How changes to a minibinder play out on a bacterial MaoC-like domain

The target is a MaoC-like domain-containing protein from bacteria, and the binder is an 85-residue minibinder.

Target sequence: MAEQKELYFEEIEPGDSAPSRQYGPLTIVDTVRWAGLQENWQHLHFDRDHVQRHNGLRTFIASGAYRQALLMRMLTDWIGPRGMLRKISLRHAYPTYEGDTMFFSARVVEKSADKADSWVACELEGKNQEGRQILTGRCTLALPRK

Starting design: NDMKVKFHLDKNGELILTQEFDKKIDPSVVIELEILVEEMTDAVLNLRYDPKKSLKKIKKNIKEMKKAGAEVTVILEDEKYKDKL

Structure prediction before any mutation:
């Protein structure tokens, strides 16, 4: 487990990046565990025969909400318990298939402060093990001041 | 409402999922809302495979998310879904 620290507004600048995160290879255990937790039994996420016959996919894929939740977890782990994810917007550009590994990154592109709020904006990207973009987007993170 | 969620399916069939948080939310409410986000995400992404079943699920999930306290927006760009919600 990565060690959690507080990230303070004064410690971050545009061009800085979160520690990168890797999730995978995706297995049926991952998708079944998520399905049970979310009560989502769509065959798309664990039934190879179904997806090959009915969806034209080579095997099952991760749920979109699962992928977004993992990226949100990367962000909240990075900013620490006093930081807050205010907004996240992700384009789901390509599936994560069984056996794929996801590589997430976040890079600070904007920093702003006023009396009530100190926040940064990050560009977000997910790629798979073949370098193909699977997720892209932005977030806004509120950070504490020292 | 403490969570705003937007499901935007563009003309190419790609989903843009946006979540906004105004303040810290009661954890029990967050868990319920995330389950509903999961169900809605799948319903929107399945529109191309089974539009009739998916539209029914989307309509149901809009009601449930609103009942749970979320502000929810669904945008389906493809004209074949026009006026179906």
């Amino acid at each position: 487990m990565a060690e959690q620290k507080e990230l303070y507004f004064e410690e971050i600048e545009p061009g800085d990046s979160a520690p990168s995160r890797q999730y995978g290879p995706l297995t049926i255990v991952d998708t079944v565990r998520w399905a049970g937790l979310q009560e989502n039994w769509q065959h798309l996420h664990f039934d190879r025969d179904h997806v090959q016959r009915h969806n034209g996919l080579r095997t099952f894929i991760a749920s979109g909400a699962y992928r977004q939740a993992l990226l949100m977890r990367m962000l909240t782990d990075w900013i620490g318990p006093r930081g807050m994810l205010r907004k996240i917007s992700l384009r789901h550009a390509y599936p994560t298939y069984e056996g794929d590994t996801m590589f997430f990154s976040a890079r600070v592109v904007e920093k702003s402060a006023d009396k009530a709020d100190s926040w940064v904006a990050c560009e977000l990207e997910g790629k798979n093990q073949e370098g193909r973009q699977i997720l892209t987007g932005r977030c806004t993170l509120a950070l504490p001041r020292k | 409402n403490d969570m705003k969620v937007k499901f935007h399916l563009d003309k190419n069939g790609e989903l843009i999922l946006t979540q906004e948080f105004d303040k810290k939310i009661d954890p029990s409410v967050v868990i319920e809302l995330e389950i509903l986000v999961e169900e809605m995400t799948d319903a929107v992404l399945n529109l191309r495979y089974d539009p009739k079943k998916s539209l029914k699920k989307i309509k149901k999930n809009i009601k449930e998310m609103k009942k749970a306290g979320a502000e929810v927006t669904v945008i389906l760009e493809d004209e074949k879904y026009k006026d179906k919600l």

Everything here, structures and outcomes alike, is computed: each verdict reflects how a structure prediction model sees the interface, not a laboratory measurement.

The site on the target has two parts. One is an exposed strand, Met84 to His92, rich in positive charge at Arg86, Lys87 and Arg91. The other is a helical surface with Trp34, Gln38, Ala65, Gln68 and Ala69, bordered by Leu44, Asn55 and Leu57. In the starting design, the binder's second strand (residues 14 to 21) runs beside the target strand, joined to it by backbone hydrogen bonds from Leu15, Leu17, Gln19 and Phe21. The binder's first helix lays Glu38, Thr41, Asp42 and Tyr49 over the helical surface. Asp10 and Glu14 form salt bridges with the target's Arg91.

Each variant below is built on the best design so far, and its changes are kept only if it is predicted to do better. Try to answer each question before reading on.

1. Does binding survive Leu17 to Asn, in the middle of the binder's second strand, intact? Result: Yes, and it is predicted to improve, so Asn17 is carried forward. Leu17 lies against the target's Gln68 and bonds to it through its backbone. Asn17 reaches Gln68 with a side-chain hydrogen bond instead, and the backbone pairing with Leu90 stays. A likely reason is that a polar side chain suits polar Gln68. Nearby, Leu15 gains contact with His92, while Gln19 loses its hydrogen bond to Gln68.

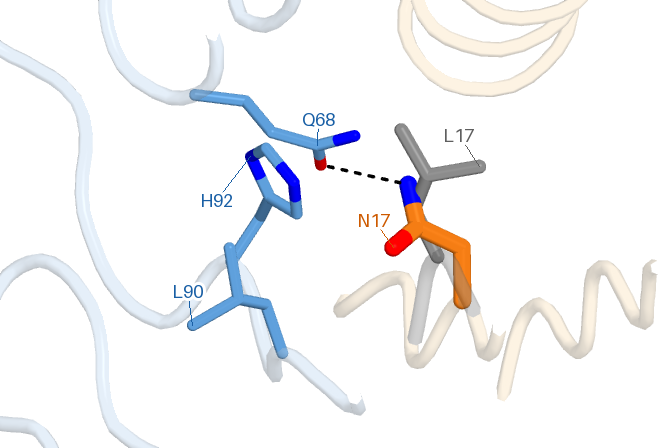
Close-up of Leu17 to Asn with the target's Gln68, Leu90 and His92; the old side chain is gray, the new one orange and the target's residues blue. Here and below, any dashes link polar atoms that lie close in one sampled model; the description keeps to bonds found in a majority of the models.

2. Good or bad for binding: Ile16 to Thr and Gln19 to Ile on the second strand, with Ser54 to Asn on the second helix? Result: Neither good nor bad, by prediction; the best design so far stands. Thr16 still lies against the target's Arg91, and Ile19 keeps both its backbone pairing and its contact with Ile88. Asn54 adds a hydrogen bond to Gln42, where Ser54 had no steady partner. Elsewhere, Asp10 loses its salt bridge with Arg91. Gains and losses perhaps offset each other.

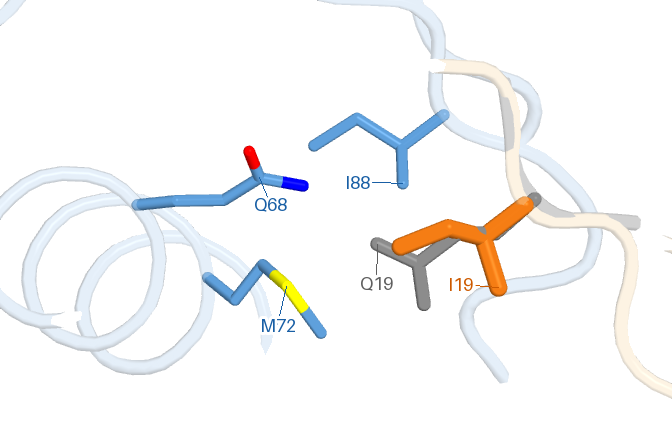
Close-up of Gln19 to Ile, with the target's Gln68, Met72 and Ile88 drawn.

3. Predict the direction in which Tyr49 to Ala, on the binder's first helix, shifts affinity for the target. Result: Downward; predicted affinity drops sharply, and Tyr49 stays. Tyr49 rests against the target's Leu44, Asn55 and Leu57. Ala49 keeps only a slight touch on Asn55, probably because its side chain is too small to cover that patch. Asp42, on the same helix, also loses its contacts with Ala65, including a hydrogen bond to that residue's backbone.

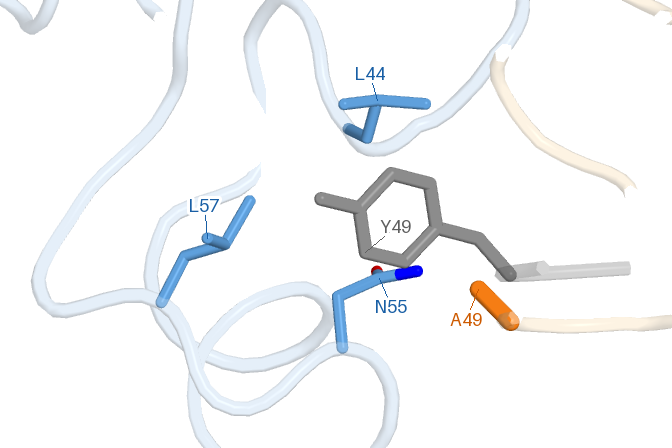
Close-up of Tyr49 to Ala, with the target's Leu44, Asn55 and Leu57 drawn.

4. Does the Leu45 to Tyr variant, changed on the first helix, retain less affinity for the target than the best design so far? Result: Yes, it is predicted to retain less, and Leu45 is kept. The contacts don't explain this. Leu45 lies against the target's His92; Tyr45 keeps that contact and adds Ile61. Phe21 and Lys23 also gain neighbors, on Leu85 and Met84. A longer contact list is no guarantee of a better prediction.

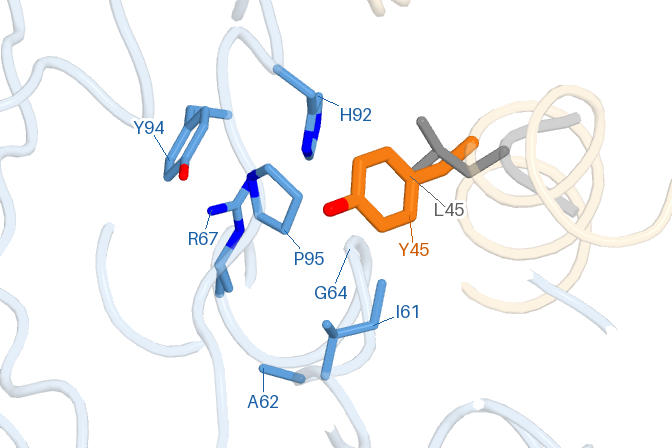
Close-up of Leu45 to Tyr, with the target's Ile61, Ala62, Gly64, Arg67, His92, Tyr94 and Pro95 drawn.

5. Does binding survive Phe21 to Trp at the end of the second strand, Lys23 to His in the loop after it, and Tyr49 to Arg on the first helix intact? Result: No, it is predicted to weaken greatly, and none of the three is kept. The binder also settles differently on the target. Residue 21 now pairs with the backbone of Ile88 rather than Arg86, and His23 takes up the pairing with Arg86. Arg49 leaves Leu44, Asn55 and Leu57 for Arg53 and His54. Placing Arg49 by Arg53 sets two positive charges together, a possible cost, but the three changes can't be separated.

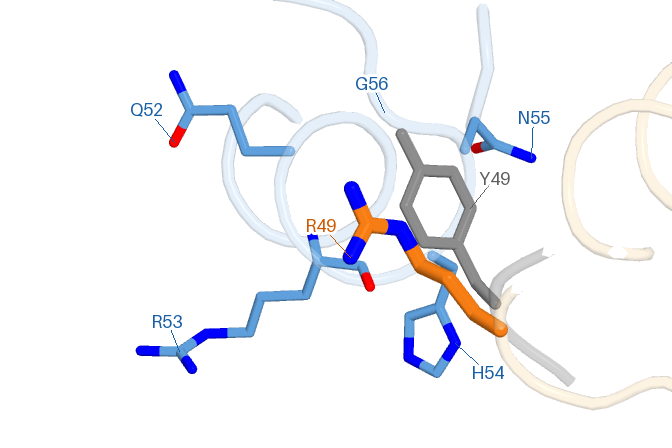
Close-up of Tyr49 to Arg, the old binder laid onto the new pose, with the target's Gln52, Arg53, His54, Asn55 and Gly56 drawn.

6. Good or bad for binding: Ile16 to Thr, alone, on the second strand? Result: Neither good nor bad, by prediction; Ile16 remains. Ile16 lies against the target's Arg91. Thr16, which is smaller, only brushes Ser89, Leu90 and Arg91. Since so much of the contact can go without a visible penalty, this side chain probably contributes little.

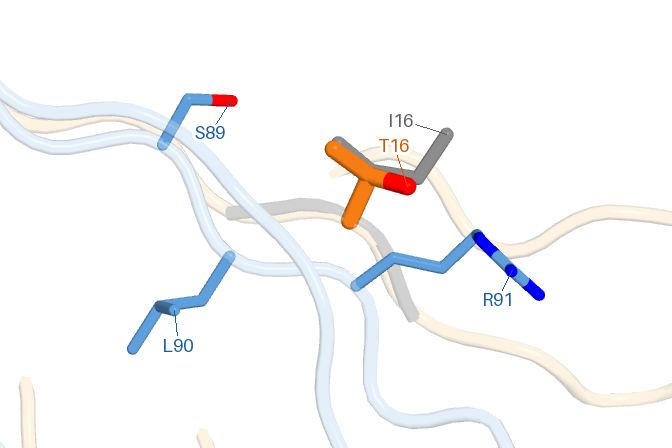
Close-up of Ile16 to Thr, with the target's Ser89, Leu90 and Arg91 drawn.

7. Predict the direction in which Gln19 to Ile on the second strand, together with Asn46 to Val and Tyr49 to Arg on the first helix, shifts affinity for the target. Result: Downward; predicted affinity falls steeply, and the variant is dropped. Ile19 keeps its backbone pairing with Ile88 but not its side-chain contact. Val46 gives up slight touches on Gln42, Leu44 and His45. Arg49 keeps Asn55 but loses Leu44 and Leu57. As Tyr49 to Ala also does badly, losing the Tyr may well matter here, though the trial doesn't isolate it.

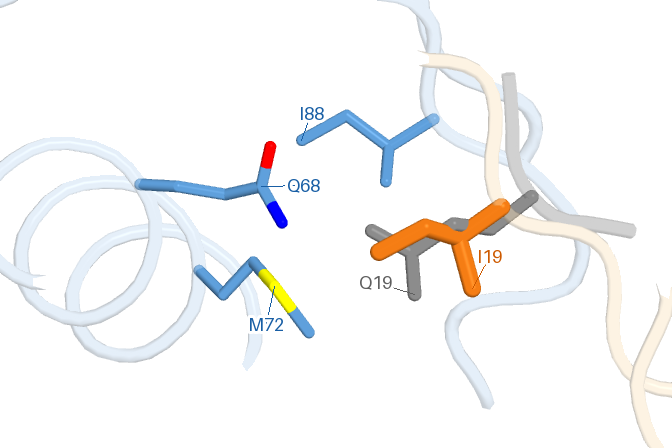
Close-up of Gln19 to Ile, with the target's Gln68, Met72 and Ile88 drawn.

8. Does the Gln19 to Ile variant, with this single change on the second strand, retain less affinity for the target than the best design so far? Result: No, it is predicted to retain about the same, and Gln19 stays. Both side chains lie against the target's Ile88, and both residues keep the backbone pairing there. Nearby, Asn17 gains a hydrogen bond to His92. The likely reason for the even result is that the main contacts at this position survive the switch from polar to greasy.

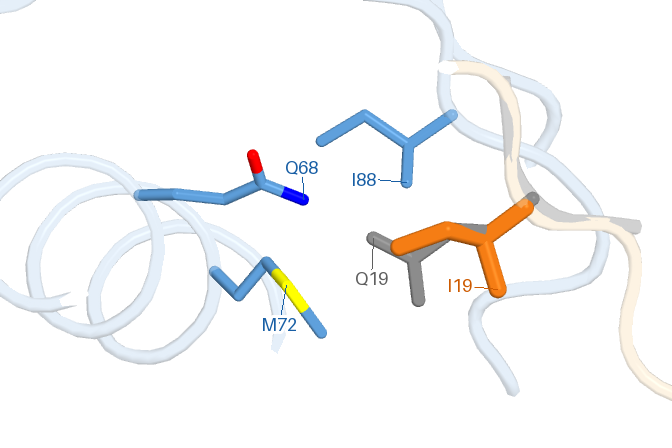
Close-up of Gln19 to Ile alone, with the target's Gln68, Met72 and Ile88 drawn.

9. Does binding survive Glu14 to Arg on the second strand, with Val37 to Ala and Glu38 to Asp on the first helix, intact? Result: No, it is predicted to weaken greatly, and all three are discarded. Glu14 forms a salt bridge with the target's Arg91; Arg14 puts a like charge there, which probably hurts. Asp38, shorter than Glu38, keeps Ala65 but loses Trp34 and Gln38. Ala37 loses a faint touch on Gln68. How the damage divides among them is unknown.

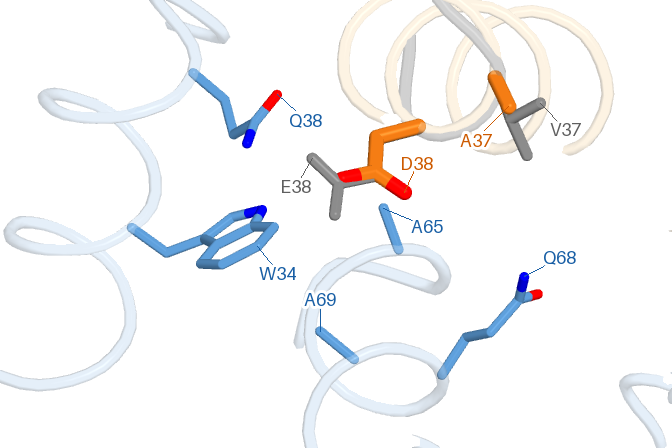
Close-up of Glu38 to Asp and Val37 to Ala, with the target's Trp34, Gln38, Ala65, Gln68 and Ala69 drawn.

10. Good or bad for binding: Leu15 to Tyr, Ile16 to Lys and Glu20 to Trp, all on the second strand? Result: Bad, by prediction, and the earlier residues remain. Yet each new side chain touches the same target residue as the old one: His92 for Tyr15, Arg91 for Lys16 and Lys87 for Trp20. Glu14 does lose its contacts with Arg91 and Ala93. One possible reason is charge, since Lys16 brings a positive group to positive Arg91 and Trp20 removes a negative one from beside Lys87.

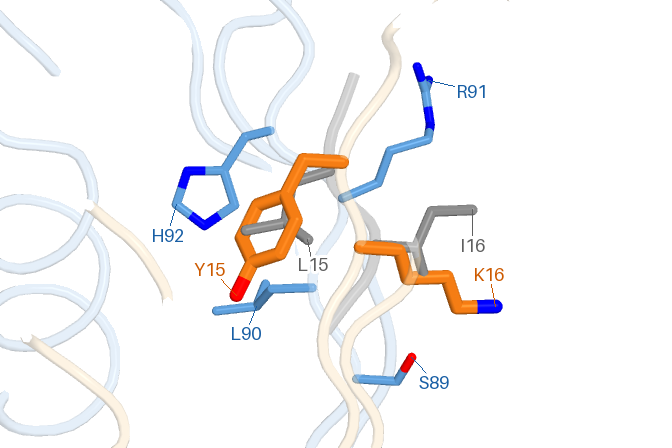
Close-up of Leu15 to Tyr and Ile16 to Lys, with the target's Ser89, Leu90, Arg91 and His92 drawn.

11. Predict the direction in which Leu15 to Glu, on the second strand, shifts affinity for the target. Result: Neither direction; predicted affinity is about unchanged, and Leu15 stays. Leu15 lies against the target's His92 and pairs with its backbone. Glu15 loses the side-chain contact but keeps the pairing, which may be the more important part. Phe21 gains contact with Leu85, and Thr41 with Ala65.

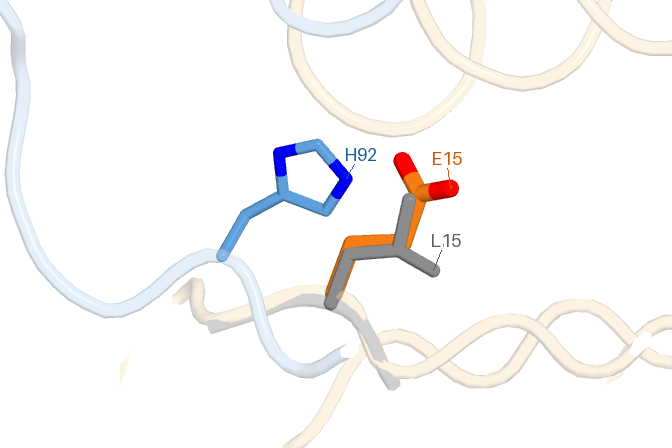
Close-up of Leu15 to Glu, with the target's His92 drawn.

12. Does the variant with Glu20 to Gln on the second strand, Lys23 to Ala in the following loop and Glu39 to Gln on the first helix retain less affinity for the target than the best design so far? Result: Yes, it is predicted to retain far less, and it goes no further. The binder's placement shifts as well. Gln20 lies against Ser89 instead of Lys87, Ala23 pairs with the backbone of Arg86, and Gln39 brushes Gln42 rather than Gln38. Losing the negative charge of Glu20 near Lys87 may contribute, but no single change can be blamed.

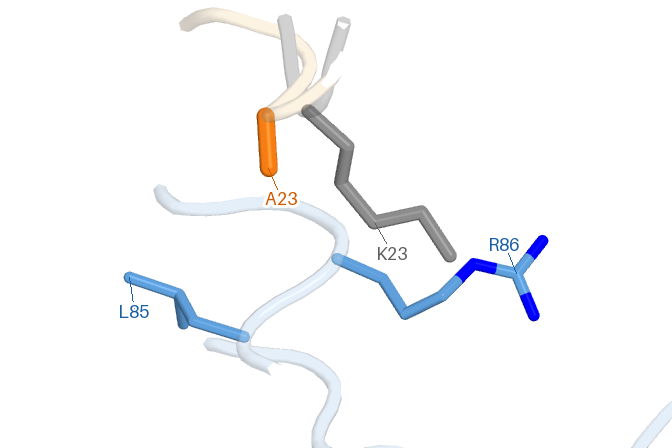
Close-up of Lys23 to Ala, the old binder laid onto the new pose, with the target's Leu85 and Arg86 drawn.

13. Does binding survive Asp10 to Gln on the first strand, Ile16 to Met on the second and Asn46 to Ser on the first helix intact? Result: No, it is predicted to weaken greatly, so the best design so far is unchanged. Gln10 is uncharged and loses the salt bridge with the target's Arg91. Met16 only grazes Arg91 and its neighbors, while Ser46 gains hydrogen bonds to Asn55 and the backbone of His54. The lost salt bridge may count, but trial 2 lost it too without clear harm, so the size of this fall isn't explained.

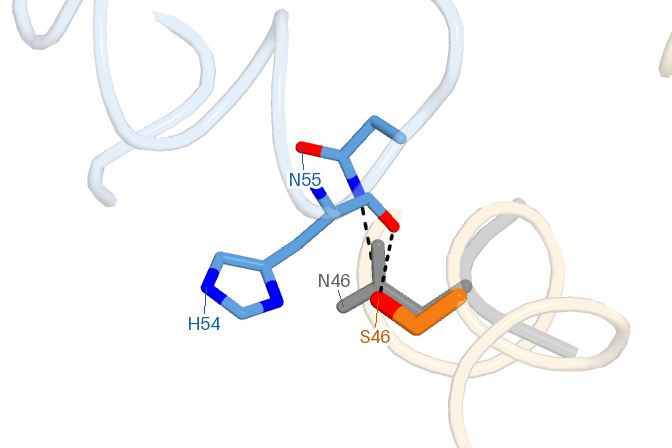
Close-up of Asn46 to Ser, the old binder laid onto the new pose, with the target's His54 and Asn55 drawn.

14. Good or bad for binding: Asn17 to Met on the second strand, Glu38 to Leu on the first helix and Leu76 to Phe on the third strand? Result: Good, by prediction, and all three are carried forward. Met17 swaps the hydrogen bond to the target's Gln68 for side-chain contact and keeps the pairing with Leu90. Leu38 gives up Gln38 but lies against Trp34, Ala65, Gln68 and Ala69, a largely greasy patch that probably suits it. Phe76, like Leu76, has no steady target contact. Thr41 also gains a hydrogen bond to Gln68. The credit belongs to the set.

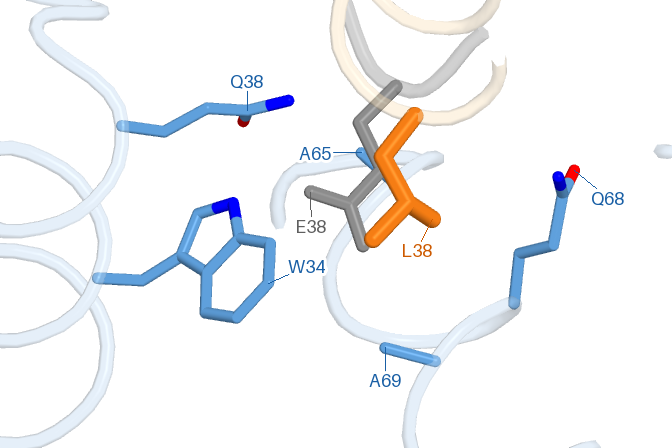
Close-up of Glu38 to Leu, with the target's Trp34, Gln38, Ala65, Gln68 and Ala69 drawn.

15. Predict the direction in which Ile16 to Thr, on the second strand of this updated design, shifts affinity for the target. Result: Neither direction; predicted affinity is about unchanged, and Ile16 stays. As before, Ile16 lies against the target's Arg91, while Thr16 only skims Ser89, Leu90 and Arg91. The new surroundings don't alter the earlier inference that this side chain adds little.

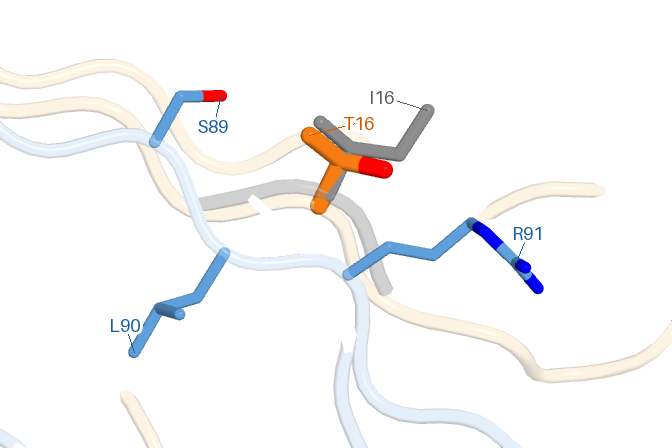
Close-up of Ile16 to Thr in the updated design, with the target's Ser89, Leu90 and Arg91 drawn.

16. Does the variant with Leu15 to Lys on the second strand, and Glu34 to Ser and Val37 to Thr on the first helix, retain less affinity for the target than the best design so far? Result: Yes, it is predicted to retain far less, and it is rejected. Lys15 keeps the backbone pairing with His92 but not the side-chain contact. Ser34 loses a slight touch on Met72, and Thr37 brushes Gln68 just as Val37 did. These losses look too small to explain so large a fall.

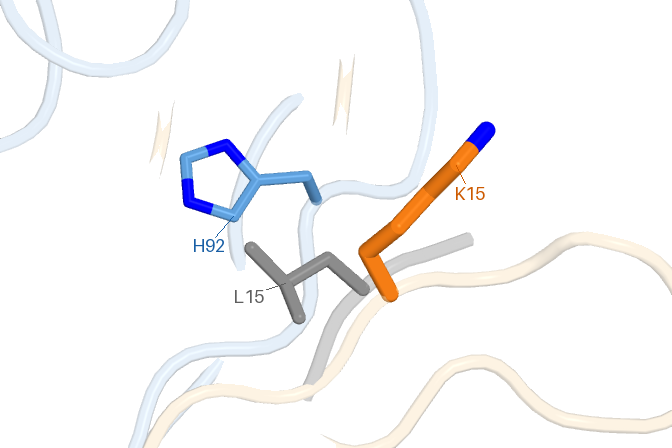
Close-up of Leu15 to Lys, with the target's His92 drawn.

17. Does binding survive Thr18 to Tyr and Gln19 to Trp on the second strand, plus Lys23 to Tyr in the loop, intact? Result: No, it is predicted to weaken, and the three are left behind. Trp19 gains Met72 and Leu85 while keeping Ile88. Tyr18, however, loses Thr18's hydrogen bond to Ser89, and Tyr23 trades a salt bridge with Asp117 for contact with Ala116. Lost polar contacts may outweigh the added aromatic surface, though the changes aren't separated.

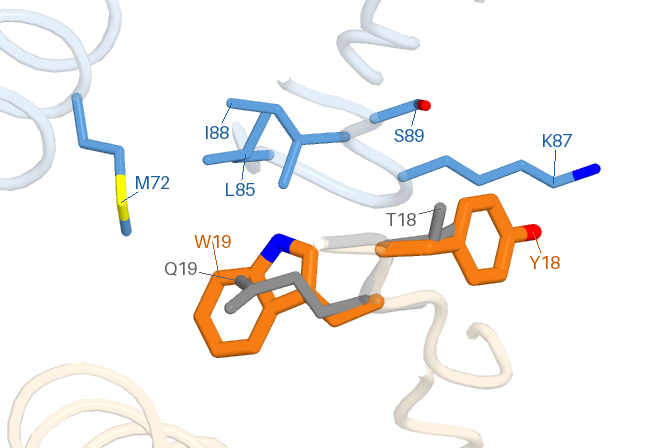
Close-up of Gln19 to Trp and Thr18 to Tyr, with the target's Met72, Leu85, Lys87, Ile88 and Ser89 drawn.

18. Good or bad for binding: Asp22 to Pro, in the loop after the second strand? Result: Neither good nor bad, by prediction; Asp22 stays. Asp22 has no steady target contact, and Pro22 only brushes Met84 and Arg86. Around it, Phe21 exchanges Met84 for Leu85 and Arg86, and Lys23 loses its salt bridge with Asp117. The position itself probably matters little to the interface.

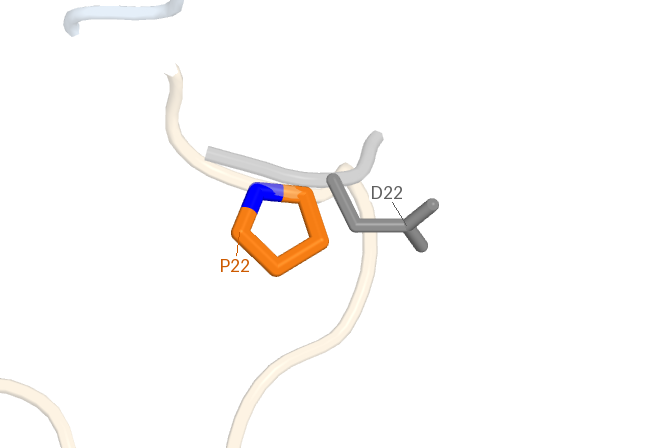
Close-up of Asp22 to Pro, with no target residue close enough to be drawn.

19. Predict the direction in which Val30 to Ile, on the first helix, shifts affinity for the target. Result: Neither direction; predicted affinity is about unchanged, and Val30 stays. Both side chains only graze the target's Met84. They are also similar in character, both greasy and differing little in size, which probably accounts for the even result.

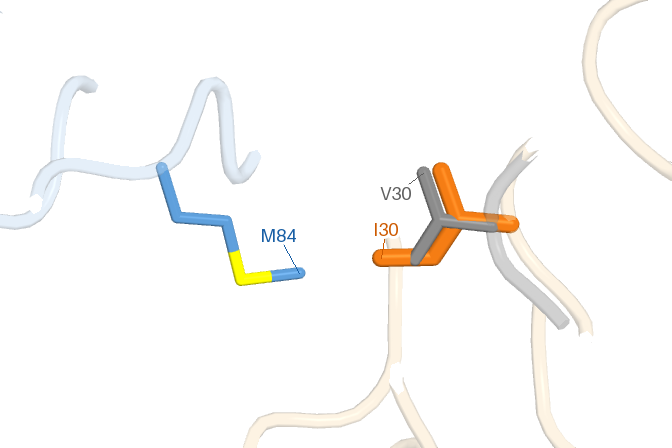
Close-up of Val30 to Ile, with the target's Met84 drawn.

The overall best is therefore the variant from trial 14. It differs from the starting design by Leu17 to Met, Glu38 to Leu and Leu76 to Phe, and is predicted to bind better than that start.

Final design: NDMKVKFHLDKNGELIMTQEFDKKIDPSVVIELEILVLEMTDAVLNLRYDPKKSLKKIKKNIKEMKKAGAEVTVIFEDEKYKDKL

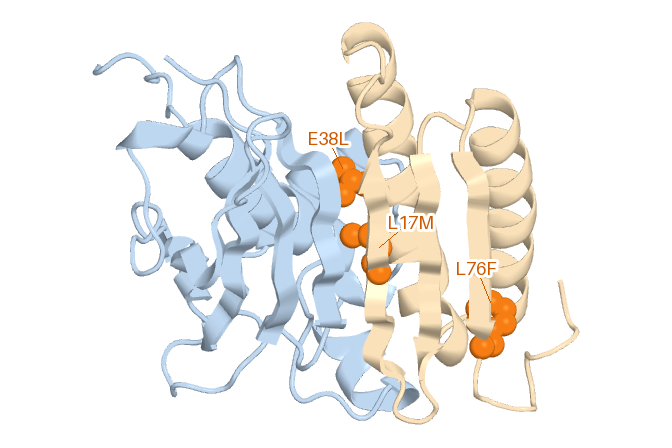
The whole final complex, target pale blue and binder pale orange, with the side chains that differ from the start as orange spheres.

What this target wants from a binder

The predictions favor a strand laid along the target's Arg86 to His92, held by backbone pairing from positions 15, 17, 19 and 21. There, some side chains can vary: Thr at 16, Ile at 19 and Glu at 15 each cost little alone. Position 17 faces Gln68; Asn improves on Leu by itself, and Met does well in company.

On the first helix, the clearest need is a large aromatic at 49, against Leu44, Asn55 and Leu57. Ala there is predicted to be far worse, and both sets containing Arg fail. Position 38 looks suited to a greasy side chain such as Leu, facing Trp34, Ala65 and Ala69, though that gain came with two other changes. Leu is favored over Tyr at 45.

Charge deserves care. The target strand is positive, so acids at 10, 14 and 20 look sensible, and adding positive charge at 14, 15 or 16 looks risky; all of that evidence comes from combined changes. Avoid, too, judging a change by contact count alone: Tyr45 and Trp19 both gain contacts in variants predicted to be worse.